# Designing a minibinder against hemerythrin

The target was hemerythrin from Alphaproteobacteria.

Target sequence: MNEQAIAPGERVVDVRIIDPGVRHTIIQQLFSHLRDGQTLQLVVDHNPRRLKLLLEAGSGGRFSWDDLESGPDVWRVRIGRGGRA

Starting binder sequence: EYEFTEVGDALVMVLPFEPPEDDSEGLALIIYNKKTKKIQAYAQKADPNGNVYVRKKGKFEASFDKNDPDVIIVKEIDKDGTETFTFRRKKQ

This is the structural model for those sequences.
Amino acid sequence: MNEQAIAPGERVVDVRIIDPGVRHTIIQQLFSHLRDGQTLQLVVDHNPRRLKLLLEAGSGGRFSWDDLESGPDVWRVRIGRGGRA
Amino acid sequence: EYEFTEVGDALVMVLPFEPPEDDSEGLALIIYNKKTKKIQAYAQKADPNGNVYVRKKGKFEASFDKNDPDVIIVKEIDKDGTETFTFRRKKQ
């Protein structure tokens, strides 16, 4: 039941193609559009620790963060909201 | 109804993702710069390896609603017609 196949529809955003001045806002808006059980992948060119702290503080509850690739050139993370820890 | 967030000279419009049942394409993100009037649009397919990418198809026009300054209207124009998207300023 919980194996709903959303992987074909998971949003994968390479933040490096987006104007630096709007990246933070775009990420926050993408996160705010996540429904329970949905995930988002972000690809970035620097360690996203500050981003993790910001999203965690603003989540109001459960939030998931899976490091899929950890530098030194590229970081990829899977982010979720709602019922997963 | 869609929303936009303003940061500096840019309006950021993120569209909700509803994965289609085929490999169709939908708009994911639109950025409008009020100063330069430049529009950058990004699209996405339902694809496990698919990324958000620059949408090169069509022409985009944007204008604030003449009767409501909190509403921006974005039009995508191509050979088959015009598609209109309406975004309301997100209150913060």

All structures and binding outcomes were predicted by computation, and none was measured.

## p.Phe17Ser + p.Asp47Tyr

The starting binder was the first template, the design against which mutants were compared until one replaced it. Its Phe17 lay against target Gly9, Glu10 and Arg11, while its Asp47 had no steady partner. Substituting serine and tyrosine was predicted to impair binding. The mutant could not be placed reliably on the target. Removing the aromatic ring may have been responsible, but the mutations were not separated.

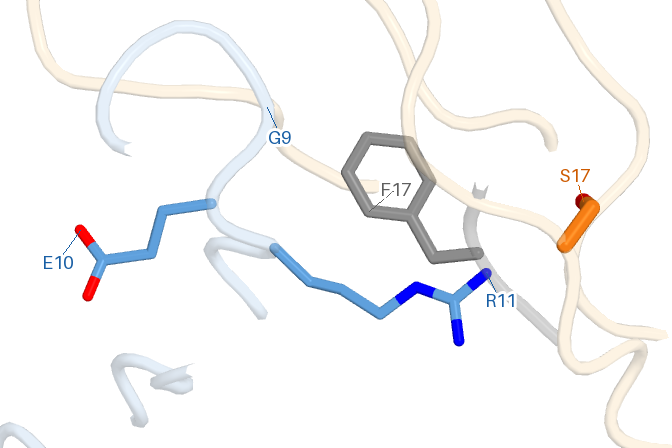
Binder p.Phe17Ser, overlaid on the template's pose beside target Gly9, Glu10 and Arg11, with the old side chain gray, the new one orange and target residues blue. In every panel, a dashed line is a polar contact in that particular model; the text counts only contacts that most of the models share.

## p.Val7Phe + p.Leu29Arg

Binder Val7 and Leu29 rested on a target helix, at Thr25 and Ile26 respectively. With phenylalanine and arginine in their places, predicted affinity fell. The binder shifted, and Phe7 spread over target Thr25, Gln28 and Gln29. Arg29 hydrogen-bonded to target Gln29 and met Leu30, but also approached target Arg11. Bringing two positive charges together beside a nonpolar surface was a plausible cost.

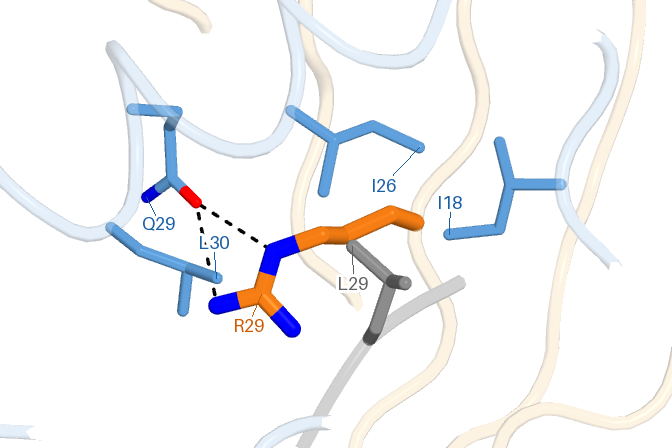
Binder p.Leu29Arg with target Ile18, Ile26, Gln29 and Leu30.

## p.Ala46Tyr + p.Asn51Val

Binder Ala46 had no lasting contact with the target, and Asn51 only grazed target Val12. Changing them to tyrosine and valine gave a predicted loss. No dependable binding pose emerged, so the cause remained uncertain, although a bulky ring may have been hard to accommodate at position 46.

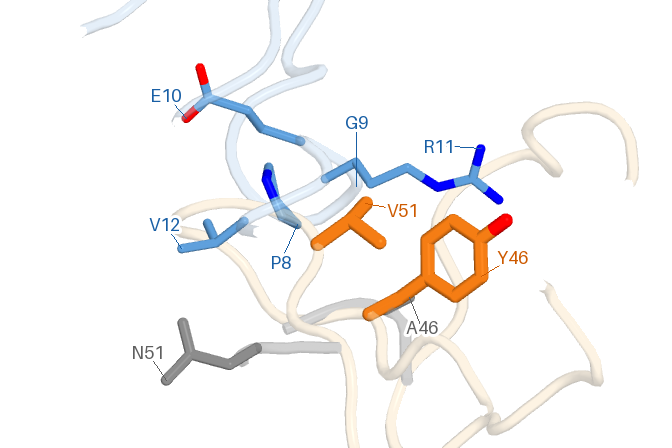
Binder p.Ala46Tyr + p.Asn51Val, overlaid on the template's pose beside target Pro8 through Val12.

## p.Val14Asn + p.Gly50Met

In the template, Val14 sat against target Gln29, Leu30 and His33, and Gly50 lightly brushed target Val12. This pair of mutations was predicted to be harmful, and the mutant's pose was unresolved. Asparagine probably matched the helix face less well than nonpolar valine, and losing glycine may also have restricted the backbone.

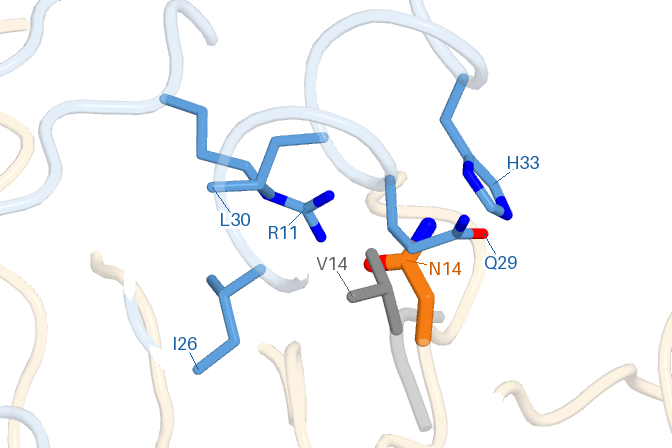
Binder p.Val14Asn, overlaid on the template's pose beside target Arg11, Ile26, Gln29, Leu30 and His33.

## p.Pro16Glu + p.Gly50Arg

Charged residues replaced binder Pro16 and Gly50, which had only marginal contact with target Arg11 and Val12, respectively. Predicted affinity was lower. Glu16 formed a salt bridge with target Arg35, whereas Arg50 hardly engaged. The binder moved, its Leu15 lost a backbone hydrogen bond to target Arg11, and backbone pairing with target Val12 passed from binder Val52 to Asn51. The salt bridge apparently did not repay this rearrangement.

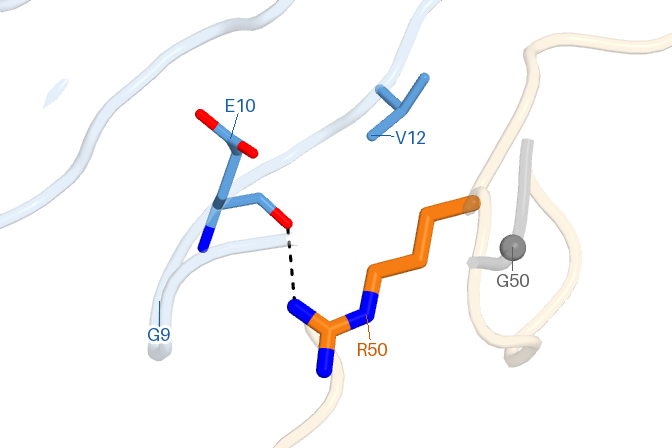
Binder p.Gly50Arg with target Gly9, Glu10 and Val12.

## p.Gln44Asn + p.Ala46Gln

Binder Gln44 hydrogen-bonded to target Arg11 and the backbone of Glu10, while binder Ala46 was unengaged. Shortening the first and enlarging the second was predicted to impair binding. The mutant had no well-defined pose. Asparagine retains glutamine's amide but is one carbon shorter, so it may have failed to reach the same partners; added bulk at position 46 was another possible cause.

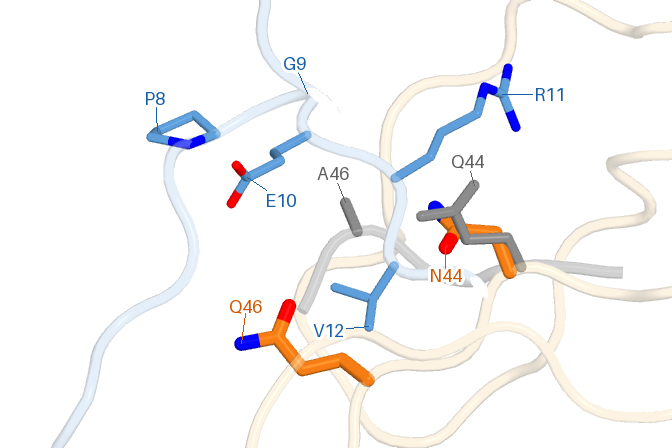
Binder p.Gln44Asn + p.Ala46Gln with target Pro8 through Val12.

## p.Ile31Trp + p.Pro48Asp

Binder Ile31 touched target Ile26, and Pro48 lay in a binder loop without a regular partner. Tryptophan and aspartate brought a predicted loss. Trp31 contacted target Asp19 and Val22 instead of Ile26, and Asp48 found no partner. The large indole may not have fitted where isoleucine had, though removing proline could also have loosened the loop.

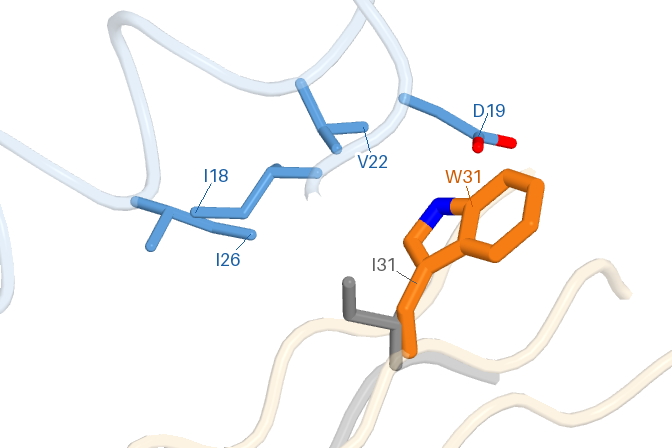
Binder p.Ile31Trp with target Ile18, Asp19, Val22 and Ile26.

## p.Ala10Lys + p.Glu25Gln

Neither Ala10 nor Glu25 of the binder touched the target consistently. When they became lysine and glutamine, predicted affinity rose, and this mutant became the template.

In a shifted pose, Lys10 formed a salt bridge with target Asp19 and leaned on Val22. Gln25 lay along target Gly9, Glu10 and Arg11 and hydrogen-bonded to the arginine. Binder Pro16, Gly26 and Leu27 also gained contacts with that arginine, while some earlier ones, including its bond to the binder's Leu15 backbone, disappeared. The closer fit around target Arg11 was a likely source of the gain, though this mutant alone could not apportion credit.

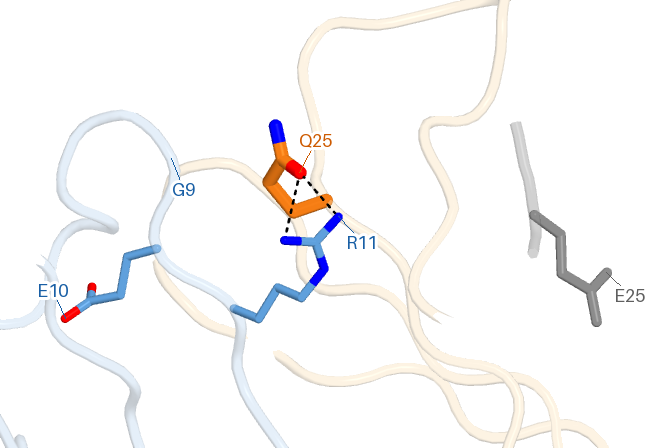
Binder p.Glu25Gln with target Gly9, Glu10 and Arg11, the old binder overlaid on the new pose.

## p.Tyr42Arg + p.Val54Ala

Binder Tyr42 covered target Ile17 and Ile18, and binder Val54 met target Asp14 and Ile17. Replacing them with arginine and alanine was predicted to be harmful. Arg42 scarcely reached target Ile17, and Ala54 made no steady contact. Both mutations withdrew nonpolar surface from the same target loop, which probably explained the loss.

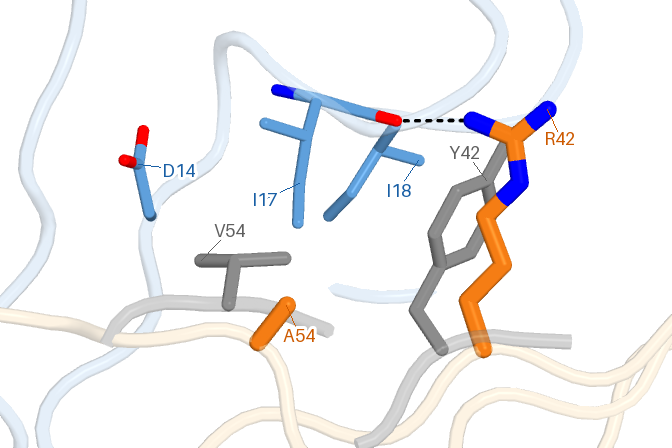
Binder p.Tyr42Arg + p.Val54Ala with target Asp14, Ile17 and Ile18.

## p.Thr5Ser + p.Lys10Ala

Binder Thr5 touched target Thr25 and hydrogen-bonded to Gln29, while binder Lys10 held the salt bridge to target Asp19. Trimming both was predicted to be harmless but no improvement, and the template was kept. Ser5 and Ala10 retained only glancing contacts. The salt bridge thus seemed dispensable, pointing to p.Glu25Gln as the more important part of the earlier gain.

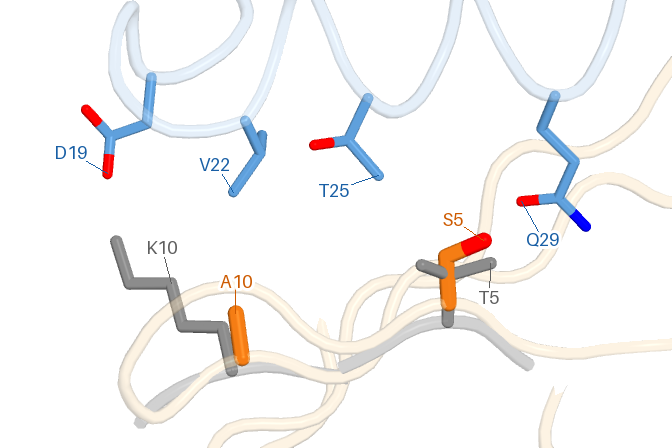
Binder p.Thr5Ser + p.Lys10Ala with target Asp19, Val22, Thr25 and Gln29.

## p.Leu27Glu + p.Val52Ile

Binder Leu27 nestled among target Arg11, Val13 and Leu30, and binder Val52 adjoined target Val12 and Asp14. With glutamate and isoleucine there, predicted affinity fell sharply. Glu27 made a salt bridge to target Arg11 but left Val13, and Ile52 exchanged target Asp14 for Val43. Backbone hydrogen bonds from binder Gly26 to target Arg11 and from binder Gly50 to target Arg76 were lost. Those losses, and the cost of stripping water from a carboxylate, plausibly outweighed the new ion pair.

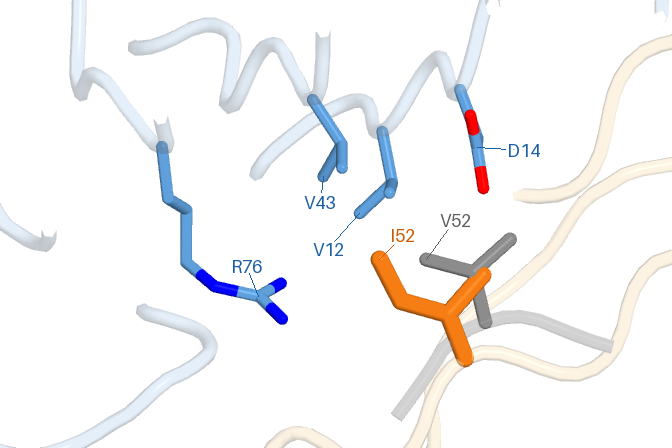
Binder p.Val52Ile with target Val12, Asp14, Val43 and Arg76.

## p.Pro16Leu + p.Leu27Val

In the template, Pro16 touched target Arg11, and Leu27 touched target Arg11, Val13 and Leu30. These two nonpolar substitutions were predicted to improve binding, and both were carried forward. Leu16 spanned target Arg11 and His33, while Val27 kept target Arg11 and Val13. Binder Leu29 gained contact with target Val13 and Ile18, and binder Ile31 also reached Ile18. Redistributing bulk may have let the sheet settle more closely, but neither mutation was tested alone.

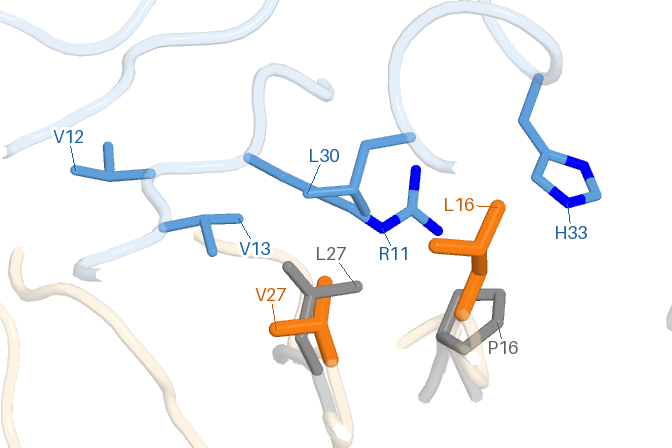
Binder p.Pro16Leu + p.Leu27Val with target Arg11, Val12, Val13, Leu30 and His33.

## p.Tyr53Lys + p.Ile72Val

Binder Tyr53 and Ile72 lay in strands and had no persistent target contact. Their change to lysine and valine produced a predicted gain and a new template. Neither new residue engaged the target, and binder Val54 lost its contact with target Ile17. The contacts did not explain the result.

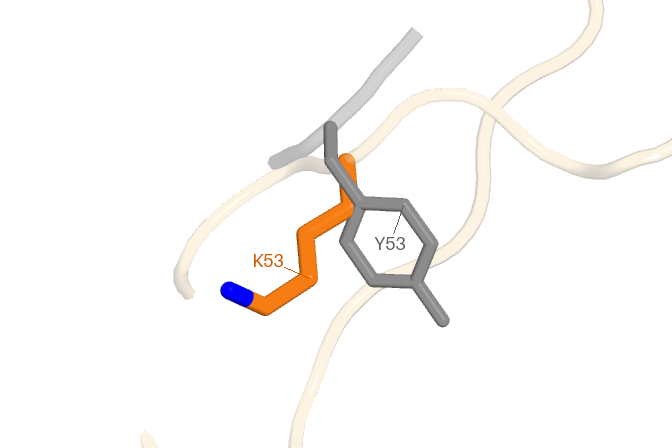
Binder p.Tyr53Lys, with no target residue near enough to be drawn.

## p.Leu16Tyr + p.Ala46Phe

Aromatic residues replaced binder Leu16, which met target Arg11 and His33, and binder Ala46, which by now touched target Val12. Predicted affinity was much lower. Tyr16 added contact with target Leu30, and Phe46 with target Arg11. However, binder Val14 lost both target Leu30 and its backbone hydrogen bond to Gln29, and the backbone of binder Phe17 released target Arg11. The rings seemed to win their contacts by displacing their neighbors.

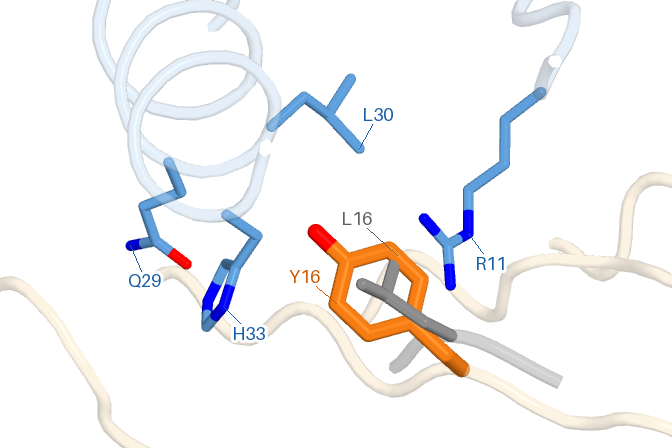
Binder p.Leu16Tyr with target Arg11, Gln29, Leu30 and His33.

## p.Leu29Phe + p.Pro48Lys

Binder Leu29 occupied the patch formed by target Val13, Ile18 and Ile26, and binder Pro48 shared a backbone hydrogen bond with target Ile6. The mutant showed a large predicted loss. Phe29 kept the same partners, but Lys48 lost the backbone bond. Binder Val27 parted from target Arg11 and Val13, and binder Val14 lost its bond to target Gln29. The ring may have propped the surfaces apart, or the loop may have needed proline's rigidity.

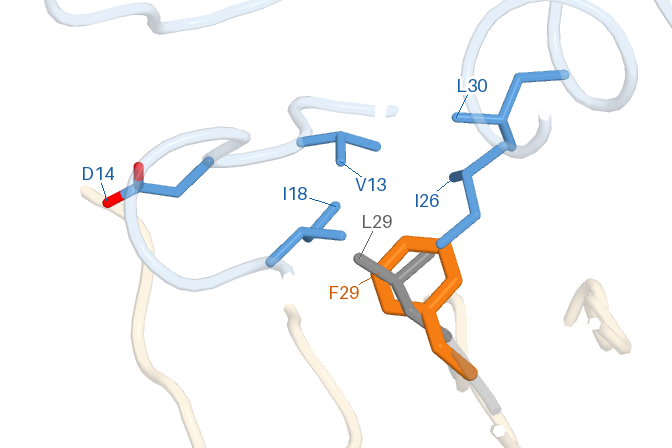
Binder p.Leu29Phe with target Val13, Asp14, Ile18, Ile26 and Leu30.

## p.Phe4Asn + p.Glu18Trp

Binder Phe4 and Glu18 only skimmed target Gln29 and Arg11, respectively. Asparagine and tryptophan were predicted to impair binding severely. The new residues were just as peripheral, and the contacts offered no explanation. An effect on the binder's own fold was possible, since asparagine suits a strand less well than phenylalanine.

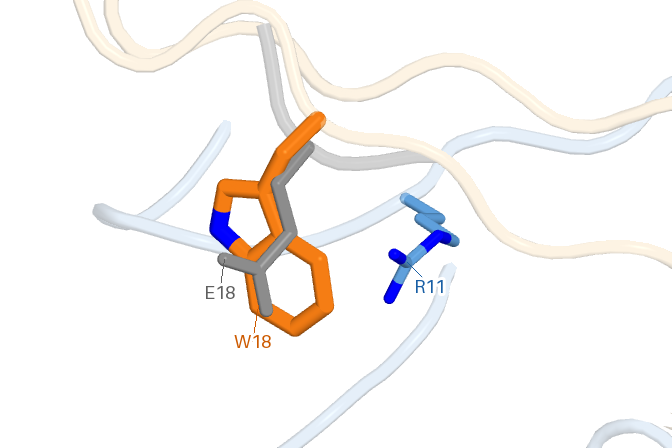
Binder p.Glu18Trp with target Arg11.

## p.Phe17Gln + p.Gln44Glu

The backbone of binder Phe17 hydrogen-bonded to target Arg11, and binder Gln44 bonded to the backbone of target Asp14. Predicted affinity fell steeply with glutamine and glutamate at these sites. Both bonds survived, and Glu44 reached target Val13 as binder Leu29 lost it. Such small changes hardly accounted for the drop, though a carboxylate beside target Asp14 or the missing aromatic ring could have contributed.

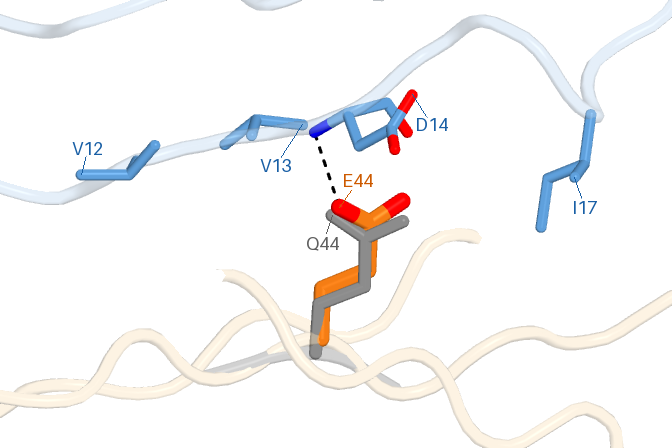
Binder p.Gln44Glu with target Val12, Val13, Asp14 and Ile17.

## p.Lys10Glu + p.Ala46Thr

Binder Lys10 paired with target Asp19, and binder Ala46 rested on target Val12. Together, the mutations were predicted to be harmful. Glu10 put a negative charge near target Asp19, a repulsion that the tolerated alanine had not introduced. Thr46 added contacts and a hydrogen bond to the target Val12 backbone, but others were lost, including the bond from binder Gly50 to target Arg76. Either repulsion or crowding could have been responsible.

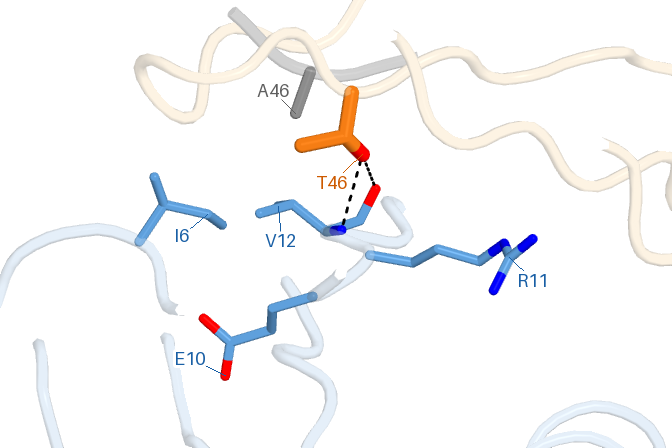
Binder p.Ala46Thr with target Ile6, Glu10, Arg11 and Val12.

## p.Glu3Asp + p.Thr5Met

Binder Glu3 lay just within reach of target Gln29, while binder Thr5 hydrogen-bonded to that residue and touched target Thr25. Aspartate and methionine gave a predicted loss. Met5 lay against both target residues without the hydrogen bond. Target Gln29 gained a bond to the backbone of binder Asp3 but lost the one to binder Val14. Because serine had been tolerated at position 5 without a hydrogen bond, the lost Val14 bond or methionine's bulk seemed the likelier cause.

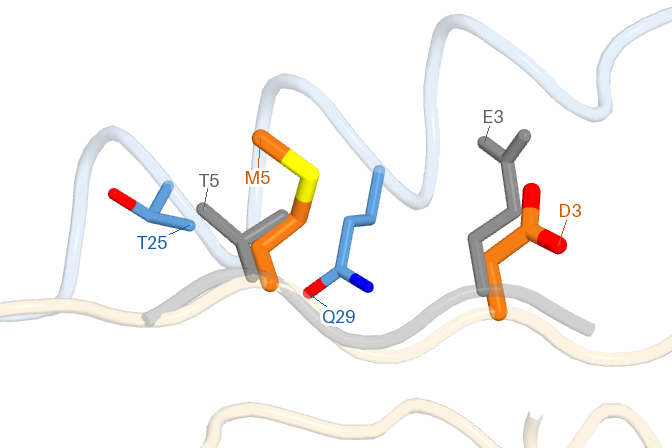
Binder p.Glu3Asp + p.Thr5Met with target Thr25 and Gln29.

## The final design and what the predictions favored

The best design carried p.Ala10Lys + p.Pro16Leu + p.Glu25Gln + p.Leu27Val + p.Tyr53Lys + p.Ile72Val. Its predicted affinity was far higher than the starting binder's, and its interface was modelled with confidence.

Final binder sequence: EYEFTEVGDKLVMVLLFEPPEDDSQGVALIIYNKKTKKIQAYAQKADPNGNVKVRKKGKFEASFDKNDPDVVIVKEIDKDGTETFTFRRKKQ

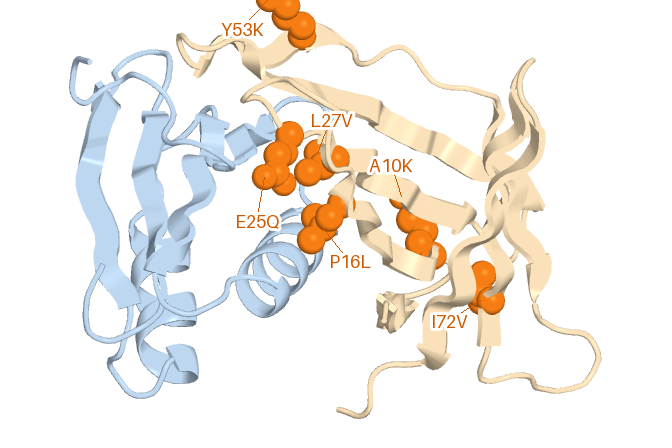
The final complex, with the target pale blue, the binder pale orange and side chains that differ from the start as orange spheres.

The predictions favored a sheet of moderately sized aliphatic side chains over target Val13, Ile18, Val22, Thr25, Ile26 and Leu30. Binder Val7, Val12, Val14, Val27, Leu29 and Ile31 supplied it, flanked by Leu16 against target His33 and Tyr42 over target Ile17 and Ile18.

Around this core, they favored hydrogen bonds from neutral side chains and the backbone. Target Arg11 was held by binder Gln25 and the backbones of Phe17 and Gly26, and target Gln29 by binder Thr5 and the backbones of Val12 and Val14. Binder Gln44, Pro48 and Gly50 bonded to target Asp14, Ile6 and Arg76, respectively. Binder Lys10 complemented target Asp19, but appeared optional.

Since mutations came in pairs, the cautions remained inferences. The predictions disfavored polar or charged residues at binder positions 14, 27 and 29, arginine at 42, aromatic rings at 16, 29 and 31, and acids at 10 and 44. Every mutant that enlarged binder Ala46 or replaced Phe17, Pro48 or Gly50 also had lower predicted affinity. New salt bridges and extra contacts generally did not help when they displaced existing backbone hydrogen bonds without a closer fit elsewhere.